# Minibinder variants against a DUF3284 domain-containing protein

The target is a DUF3284 domain-containing protein from Enorma.

Target sequence: MKIVRTFDVSAEEFFDALVSKLRIEIEDASDVPATVNVAAGTVYYARNAAGTPCIRTRISKLERPRRMVIEARDGNEWARTEYILEPVPGESDAEQRVSVSFRQDASAFERMLASKGVIRRNMAELSYLRRMLNGLYAIERTARDRRQGFEPQSCRMQQKKQRFSLLKGVLHV

Starting binder: MTEEDFSGSIYPYLRRQARELVEVLREARRMRERGEEPDEEKVRMARALLVEYGLEKIPLPDS

All structures and effects described here come from computational prediction, and none is confirmed by experiment.

## E52->W

E52, in the binder's third helix, rests against target L126 and forms a salt bridge with target R130. The predicted effect of E52->W is much weaker binding. The model finds no reliable placement for this variant, so its contacts are unknown, but the large indole may be hard to accommodate. The starting design remains the running best.

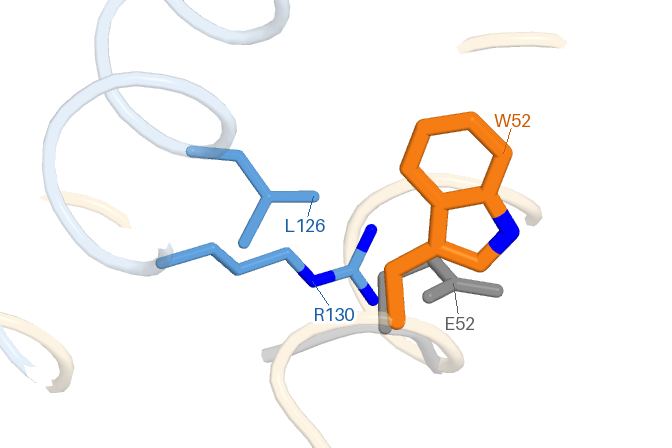
E52->W, laid onto the earlier pose beside target L126 and R130, with the old side chain gray, the new one orange and target residues blue. These views use one predicted model apiece and draw its polar contacts as dashes; the discussion ignores those that don't recur across predictions.

## S7->D

S7, in the binder's first helix, has no consistent contact with the target. With S7->D, the binder is predicted to bind far more tightly, and the variant becomes the running best.

D7 forms a salt bridge with R5 on a target strand, and the pose shifts. Binder M1 gains contact with target L129, and binder D5 meets L133 and hydrogen-bonds to Y137, while binder Y13 and L49 leave target K2 and I119, respectively. The added charge plausibly draws the binder's N-terminal end onto the target.

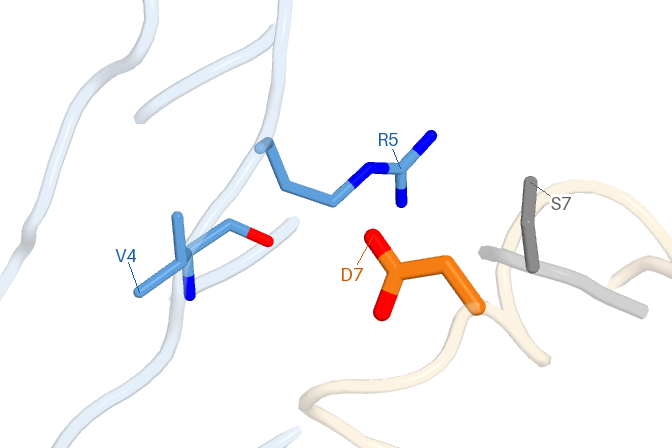
S7->D near target V4 and R5, with the old binder laid onto the new pose.

## Q17->A

Q17, in the binder's second helix, lies against target N122 and L126 and hydrogen-bonds to E125. The Q17->A variant is predicted to bind the target better, and it joins S7->D in the running best.

A17 touches only L126. Binder Y13 gains contact with target L129 and binder Y53 hydrogen-bonds to the backbone of target S127, although binder D5 leaves L133. A small side chain may let the helices settle together, outweighing the hydrogen bond given up.

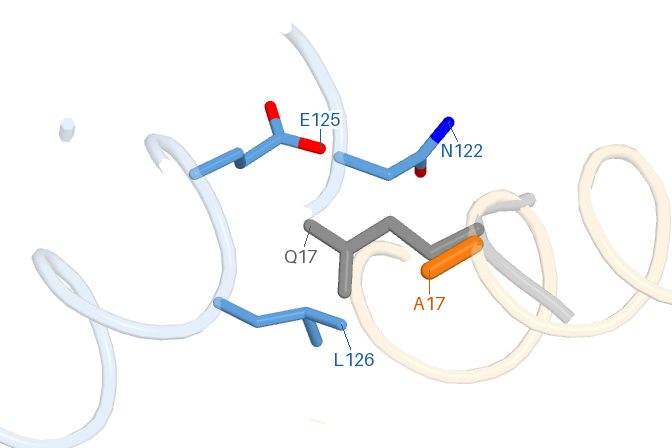
Q17->A with target N122, E125 and L126.

## L14->H

L14, in the binder's second helix, packs against target L129. For L14->H, the prediction is much worse binding, and the swap is dropped.

H14 only grazes L129 and the pose shifts. Despite some new contacts elsewhere, binder S9 loses target V4, and binder I10 loses I3 and L133. A polar ring probably suits this hydrophobic patch poorly.

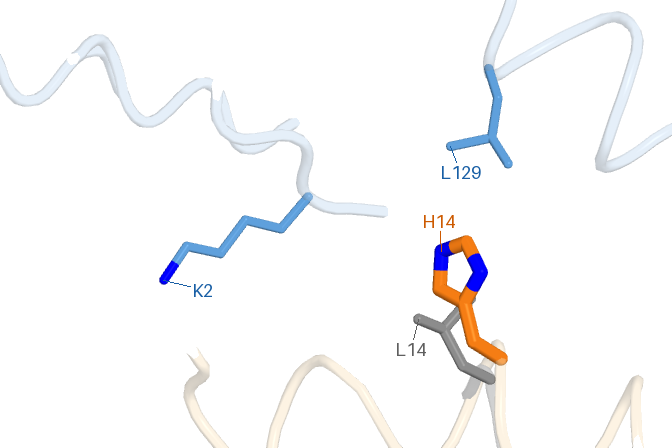
L14->H with target K2 and L129, the old binder laid onto the new pose.

## E4->D

E4, in the binder's first helix, makes only marginal contact with target R5. Predicted binding holds after E4->D, and the running best stands. D4 is just as peripheral, which likely explains why shortening the acid matters little.

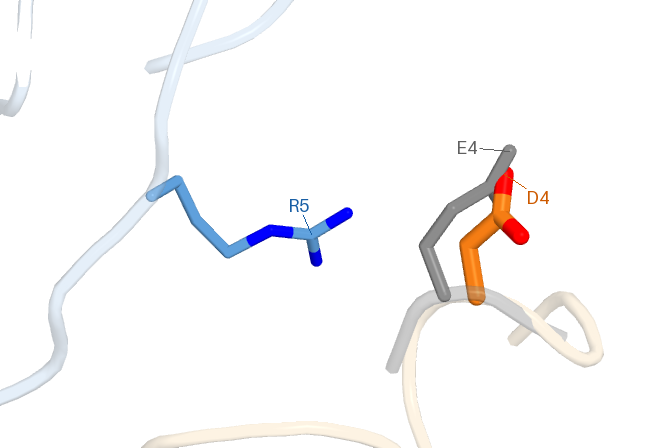
E4->D beside target R5.

## L21->F

L21, in the binder's second helix, sits against target N122. L21->F is a large loss for predicted binding and is not kept.

F21 retains N122 and reaches target I119, but binder M1, D5 and L14 lose their contacts with target L133, Y137 and L129, respectively. The larger ring may gain local packing at the cost of the fit farther along the target helix.

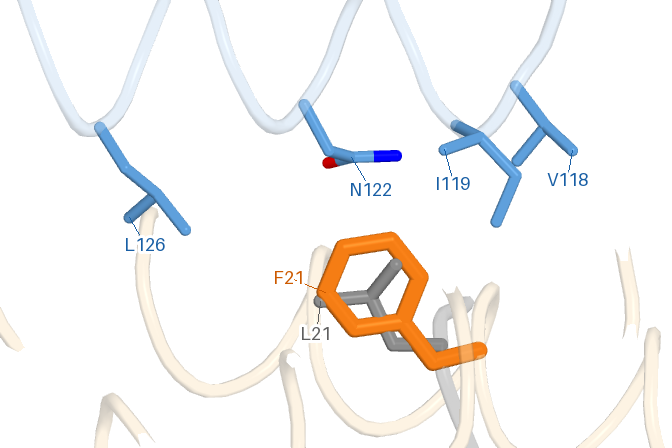
L21->F with target V118, I119, N122 and L126.

## R16->Y

R16, in the binder's second helix, forms a salt bridge with target E125. The expected effect of R16->Y is that binding weakens sharply, so R16 stays.

The variant yields no trustworthy pose from which to read contacts. Tyrosine cannot supply a positive charge opposite E125, which may be the cause, though the ring's shape could also contribute.

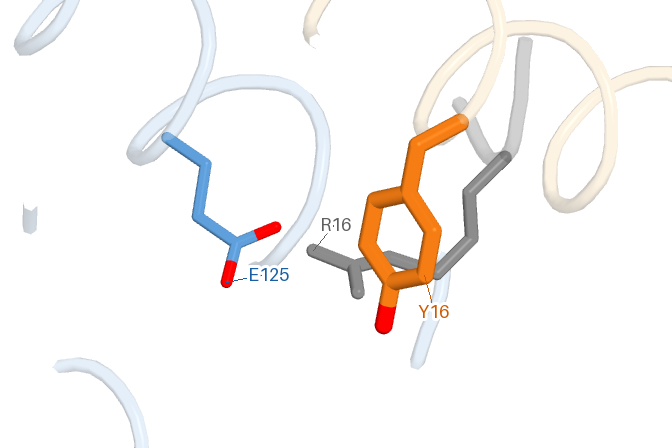
R16->Y beside target E125.

## L49->I

L49, in the binder's third helix, packs against target M123. With L49->I, the binder is expected to bind about as before, and the running best is unchanged.

I49 keeps the M123 contact, suggesting that an aliphatic side chain of the same size suffices. Binder D5, L14 and L55 lose contact with target Y137, L129 and L126, respectively, at no evident cost.

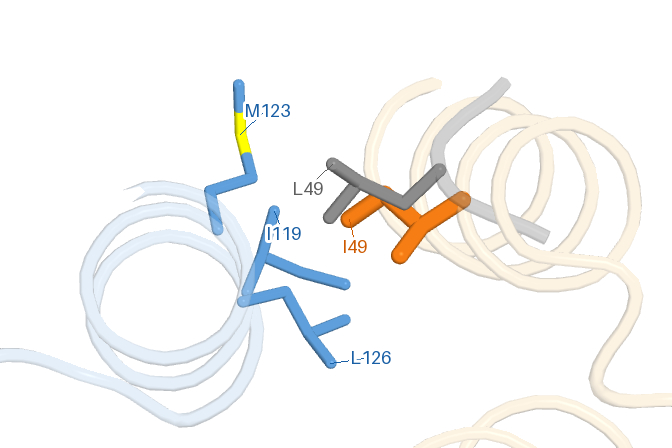
L49->I with target I119, M123 and L126.

## E52->D

In the running best, binder E52 pairs with target R130 through a salt bridge. The E52->D variant is predicted to bind about equally well and is not adopted.

The shorter D52 has no consistent target contact, so the bridge appears dispensable. The loss with tryptophan, tested on the starting design, therefore more likely reflects bulk or the removal of negative charge than this particular bond.

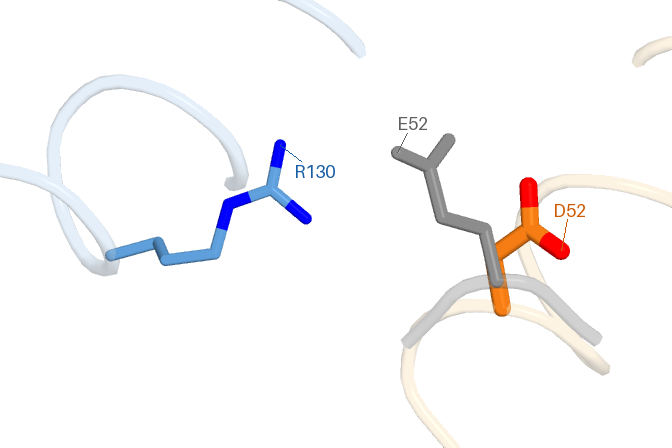
E52->D beside target R130.

## Y53->L

Y53, in the binder's third helix, packs against target L126 and R130 and hydrogen-bonds to the backbone of S127. For Y53->L, the computed result is much weaker binding, and tyrosine is retained.

L53 touches only L126. The pose shifts, separating binder A17 from L126 and binder M1 and D5 from target L133 and Y137. Leucine probably lacks the reach and the hydrogen-bonding group that this site uses.

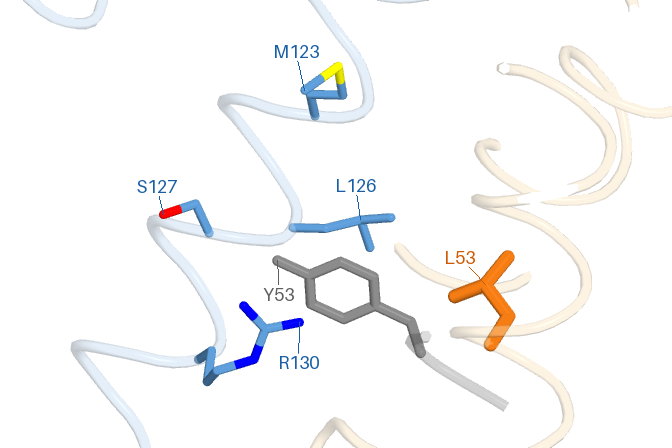
Y53->L with target M123, L126, S127 and R130.

## Y53->R

This swap puts a long, charged side chain in place of the same tyrosine, which contacts target L126, S127 and R130. Predicted binding worsens with Y53->R, and the running best stands.

R53 packs against L126 and R130 and hydrogen-bonds to the L126 backbone, but it brings a positive charge close to R130. Binder M1, D5 and L14 also lose contacts. Preserved reach and hydrogen bonding may explain why the loss is milder than with leucine, while repulsion may keep arginine from matching tyrosine.

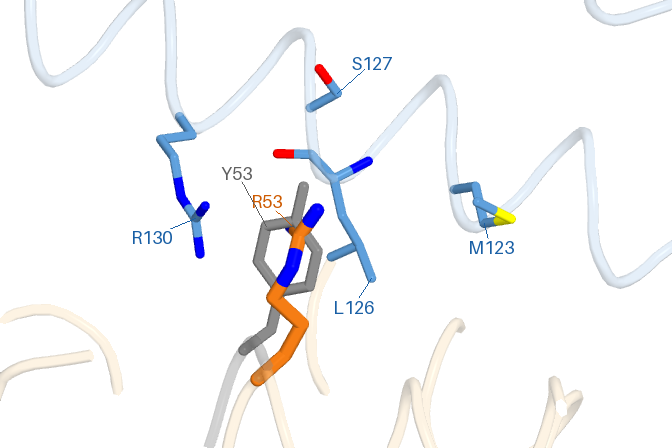
Y53->R with target M123, L126, S127 and R130.

## E4->Q

Binder E4, which only brushes target R5, here loses its charge but keeps its length. E4->Q is neutral for predicted binding and is not carried forward. Q4 is equally marginal, so together with the aspartate variant it suggests that neither charge nor length matters much here.

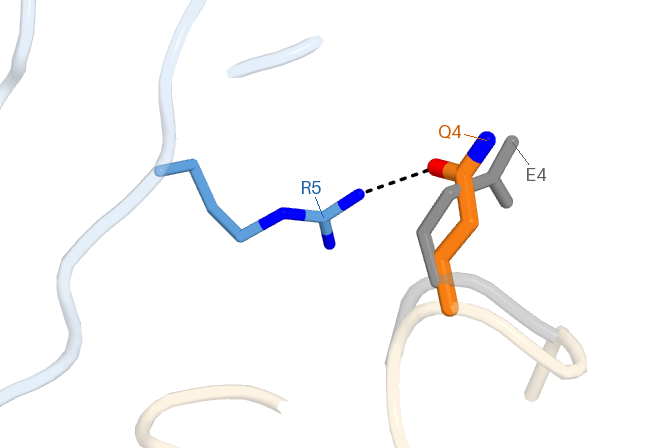
E4->Q beside target R5.

## L55->G

L55, in the loop after the binder's third helix, packs against target L126. The modelled effect of L55->G is far weaker binding, so leucine remains.

G55 makes no lasting contact, and the pose shifts. The third helix finds other contacts, but binder M1 loses target L133, and binder D5 loses R5 and Y137. Glycine removes a hydrophobic side chain and adds flexibility, either of which could unsettle the interface.

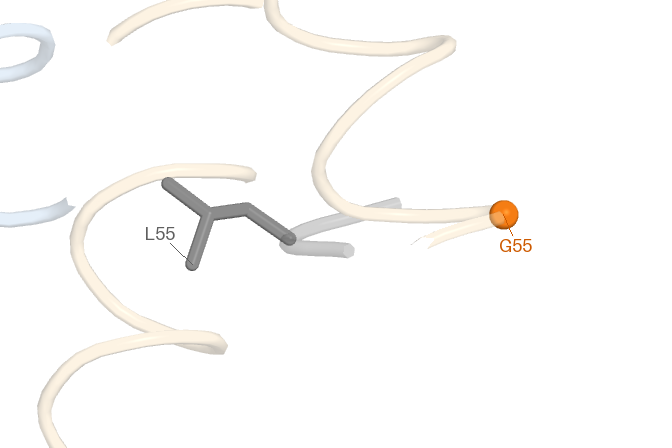
L55->G, with the old binder laid onto the new pose and no target residue near enough to draw.

## L49->Y

Binder L49, the partner of target M123, is here replaced by an aromatic residue. With L49->Y, the binder is predicted to bind much less tightly, and the swap is discarded.

Y49 still touches M123, but the hydrogen bonds from binder D5 to target Y137 and from binder Y53 to target S127 disappear. The tolerated isoleucine also loses the former, so the better inference is that the bulky ring disturbs neighboring Y53.

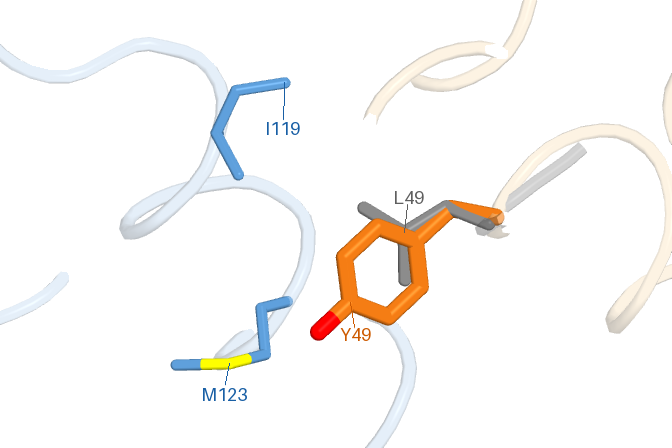
L49->Y with target I119 and M123.

## L14->I

Binder L14, which lies against target L129, is here exchanged for its isomer. The L14->I variant is computed to bind about the same, leaving the running best in place.

I14 preserves the L129 contact, while binder D5 gains a backbone hydrogen bond with target R5 and touches L133. Set against histidine, this suggests that aliphatic character matters more than branching.

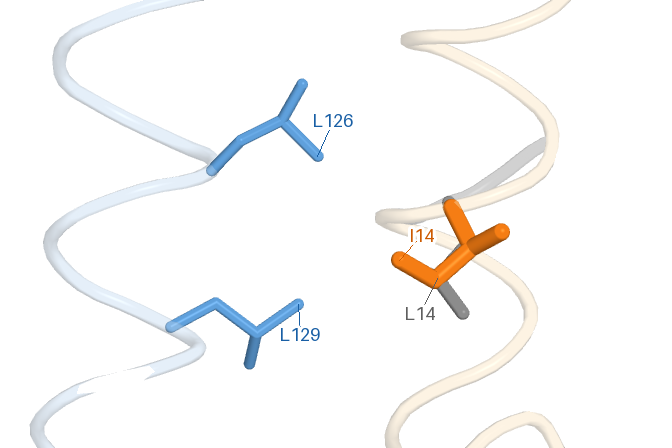
L14->I with target L126 and L129.

## E20->N

E20, in the binder's second helix, forms a salt bridge with target R121 and a hydrogen bond with N122. For E20->N, the prediction is no appreciable difference, and E20 stays.

N20 gives up the bridge but keeps the hydrogen bond and packs against N122. A neutral polar group apparently serves as well as the acid.

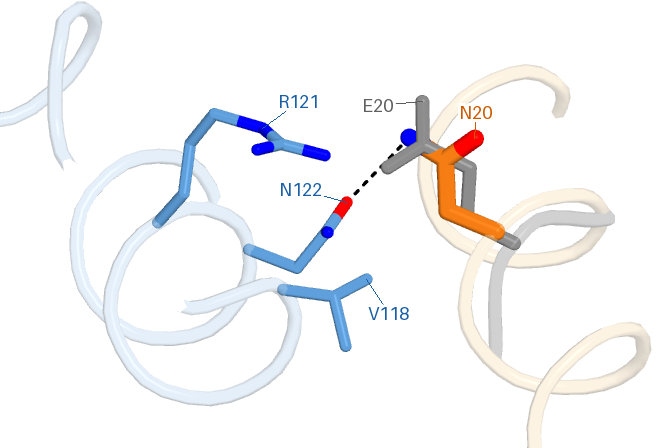
E20->N with target V118, R121 and N122.

## D5->G

D5, in the binder's first helix, forms a salt bridge with target R5 and a hydrogen bond with Y137. Predicted binding holds after D5->G, and the running best is unchanged.

G5 has no consistent contact, and binder M1 and Y13 lose target L133 and L129, respectively. However, binder D7, which lacks a steady bridge in the running best, now pairs with R5. The two aspartates may be able to substitute for each other.

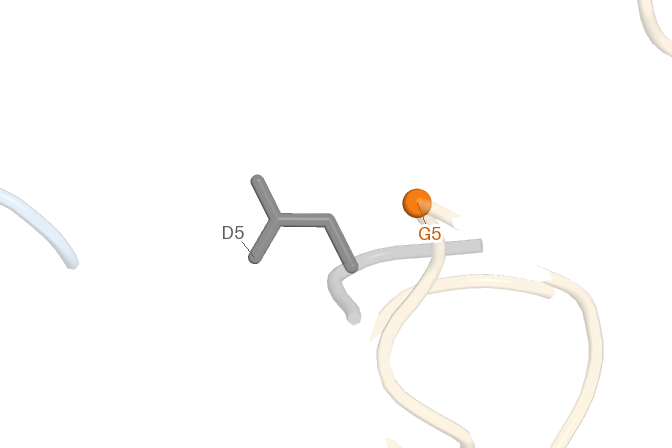
D5->G, with the old binder laid onto the new pose and no target residue near enough to draw.

## Final design and target preferences

The best design overall carries S7->D and Q17->A. Its interface is modelled with confidence, and it is predicted to bind far better than the starting design.

Final binder: MTEEDFDGSIYPYLRRAARELVEVLREARRMRERGEEPDEEKVRMARALLVEYGLEKIPLPDS

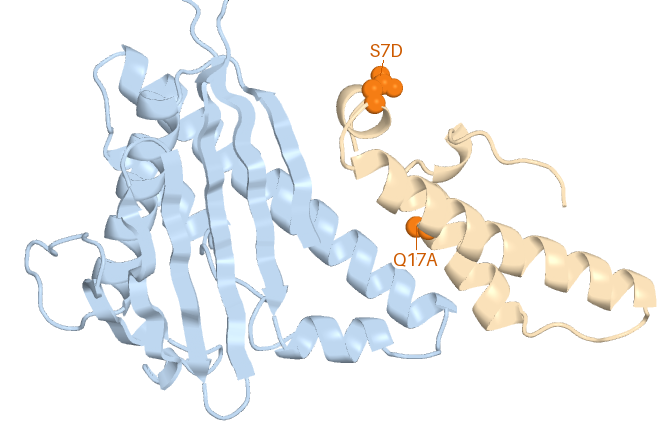
The final complex, with the target pale blue, the binder pale orange and the changed side chains as orange spheres.

The predictions favor hydrophobic coverage of target M123, L126, L129 and L133. On the binder, this means leucine or isoleucine at 14 and 49, leucine at 21 and 55, and a small alanine at 17. Tyrosine is preferred at 53, where it combines packing with a backbone hydrogen bond. Binder M1, I10 and Y13 also cover this surface, with the latter two reaching the target's N-terminal strand, but they are untested.

Among charged positions, the predictions favor R16 opposite target E125 and aspartate at 7, near target R5. Positions 4, 5, 20 and 52 tolerate the small or polar replacements tried, and the salt bridges at the last three appear individually dispensable. The changes to avoid are large aromatics at 16, 21, 49 and 52, histidine at 14, leucine or arginine at 53, and glycine at 55.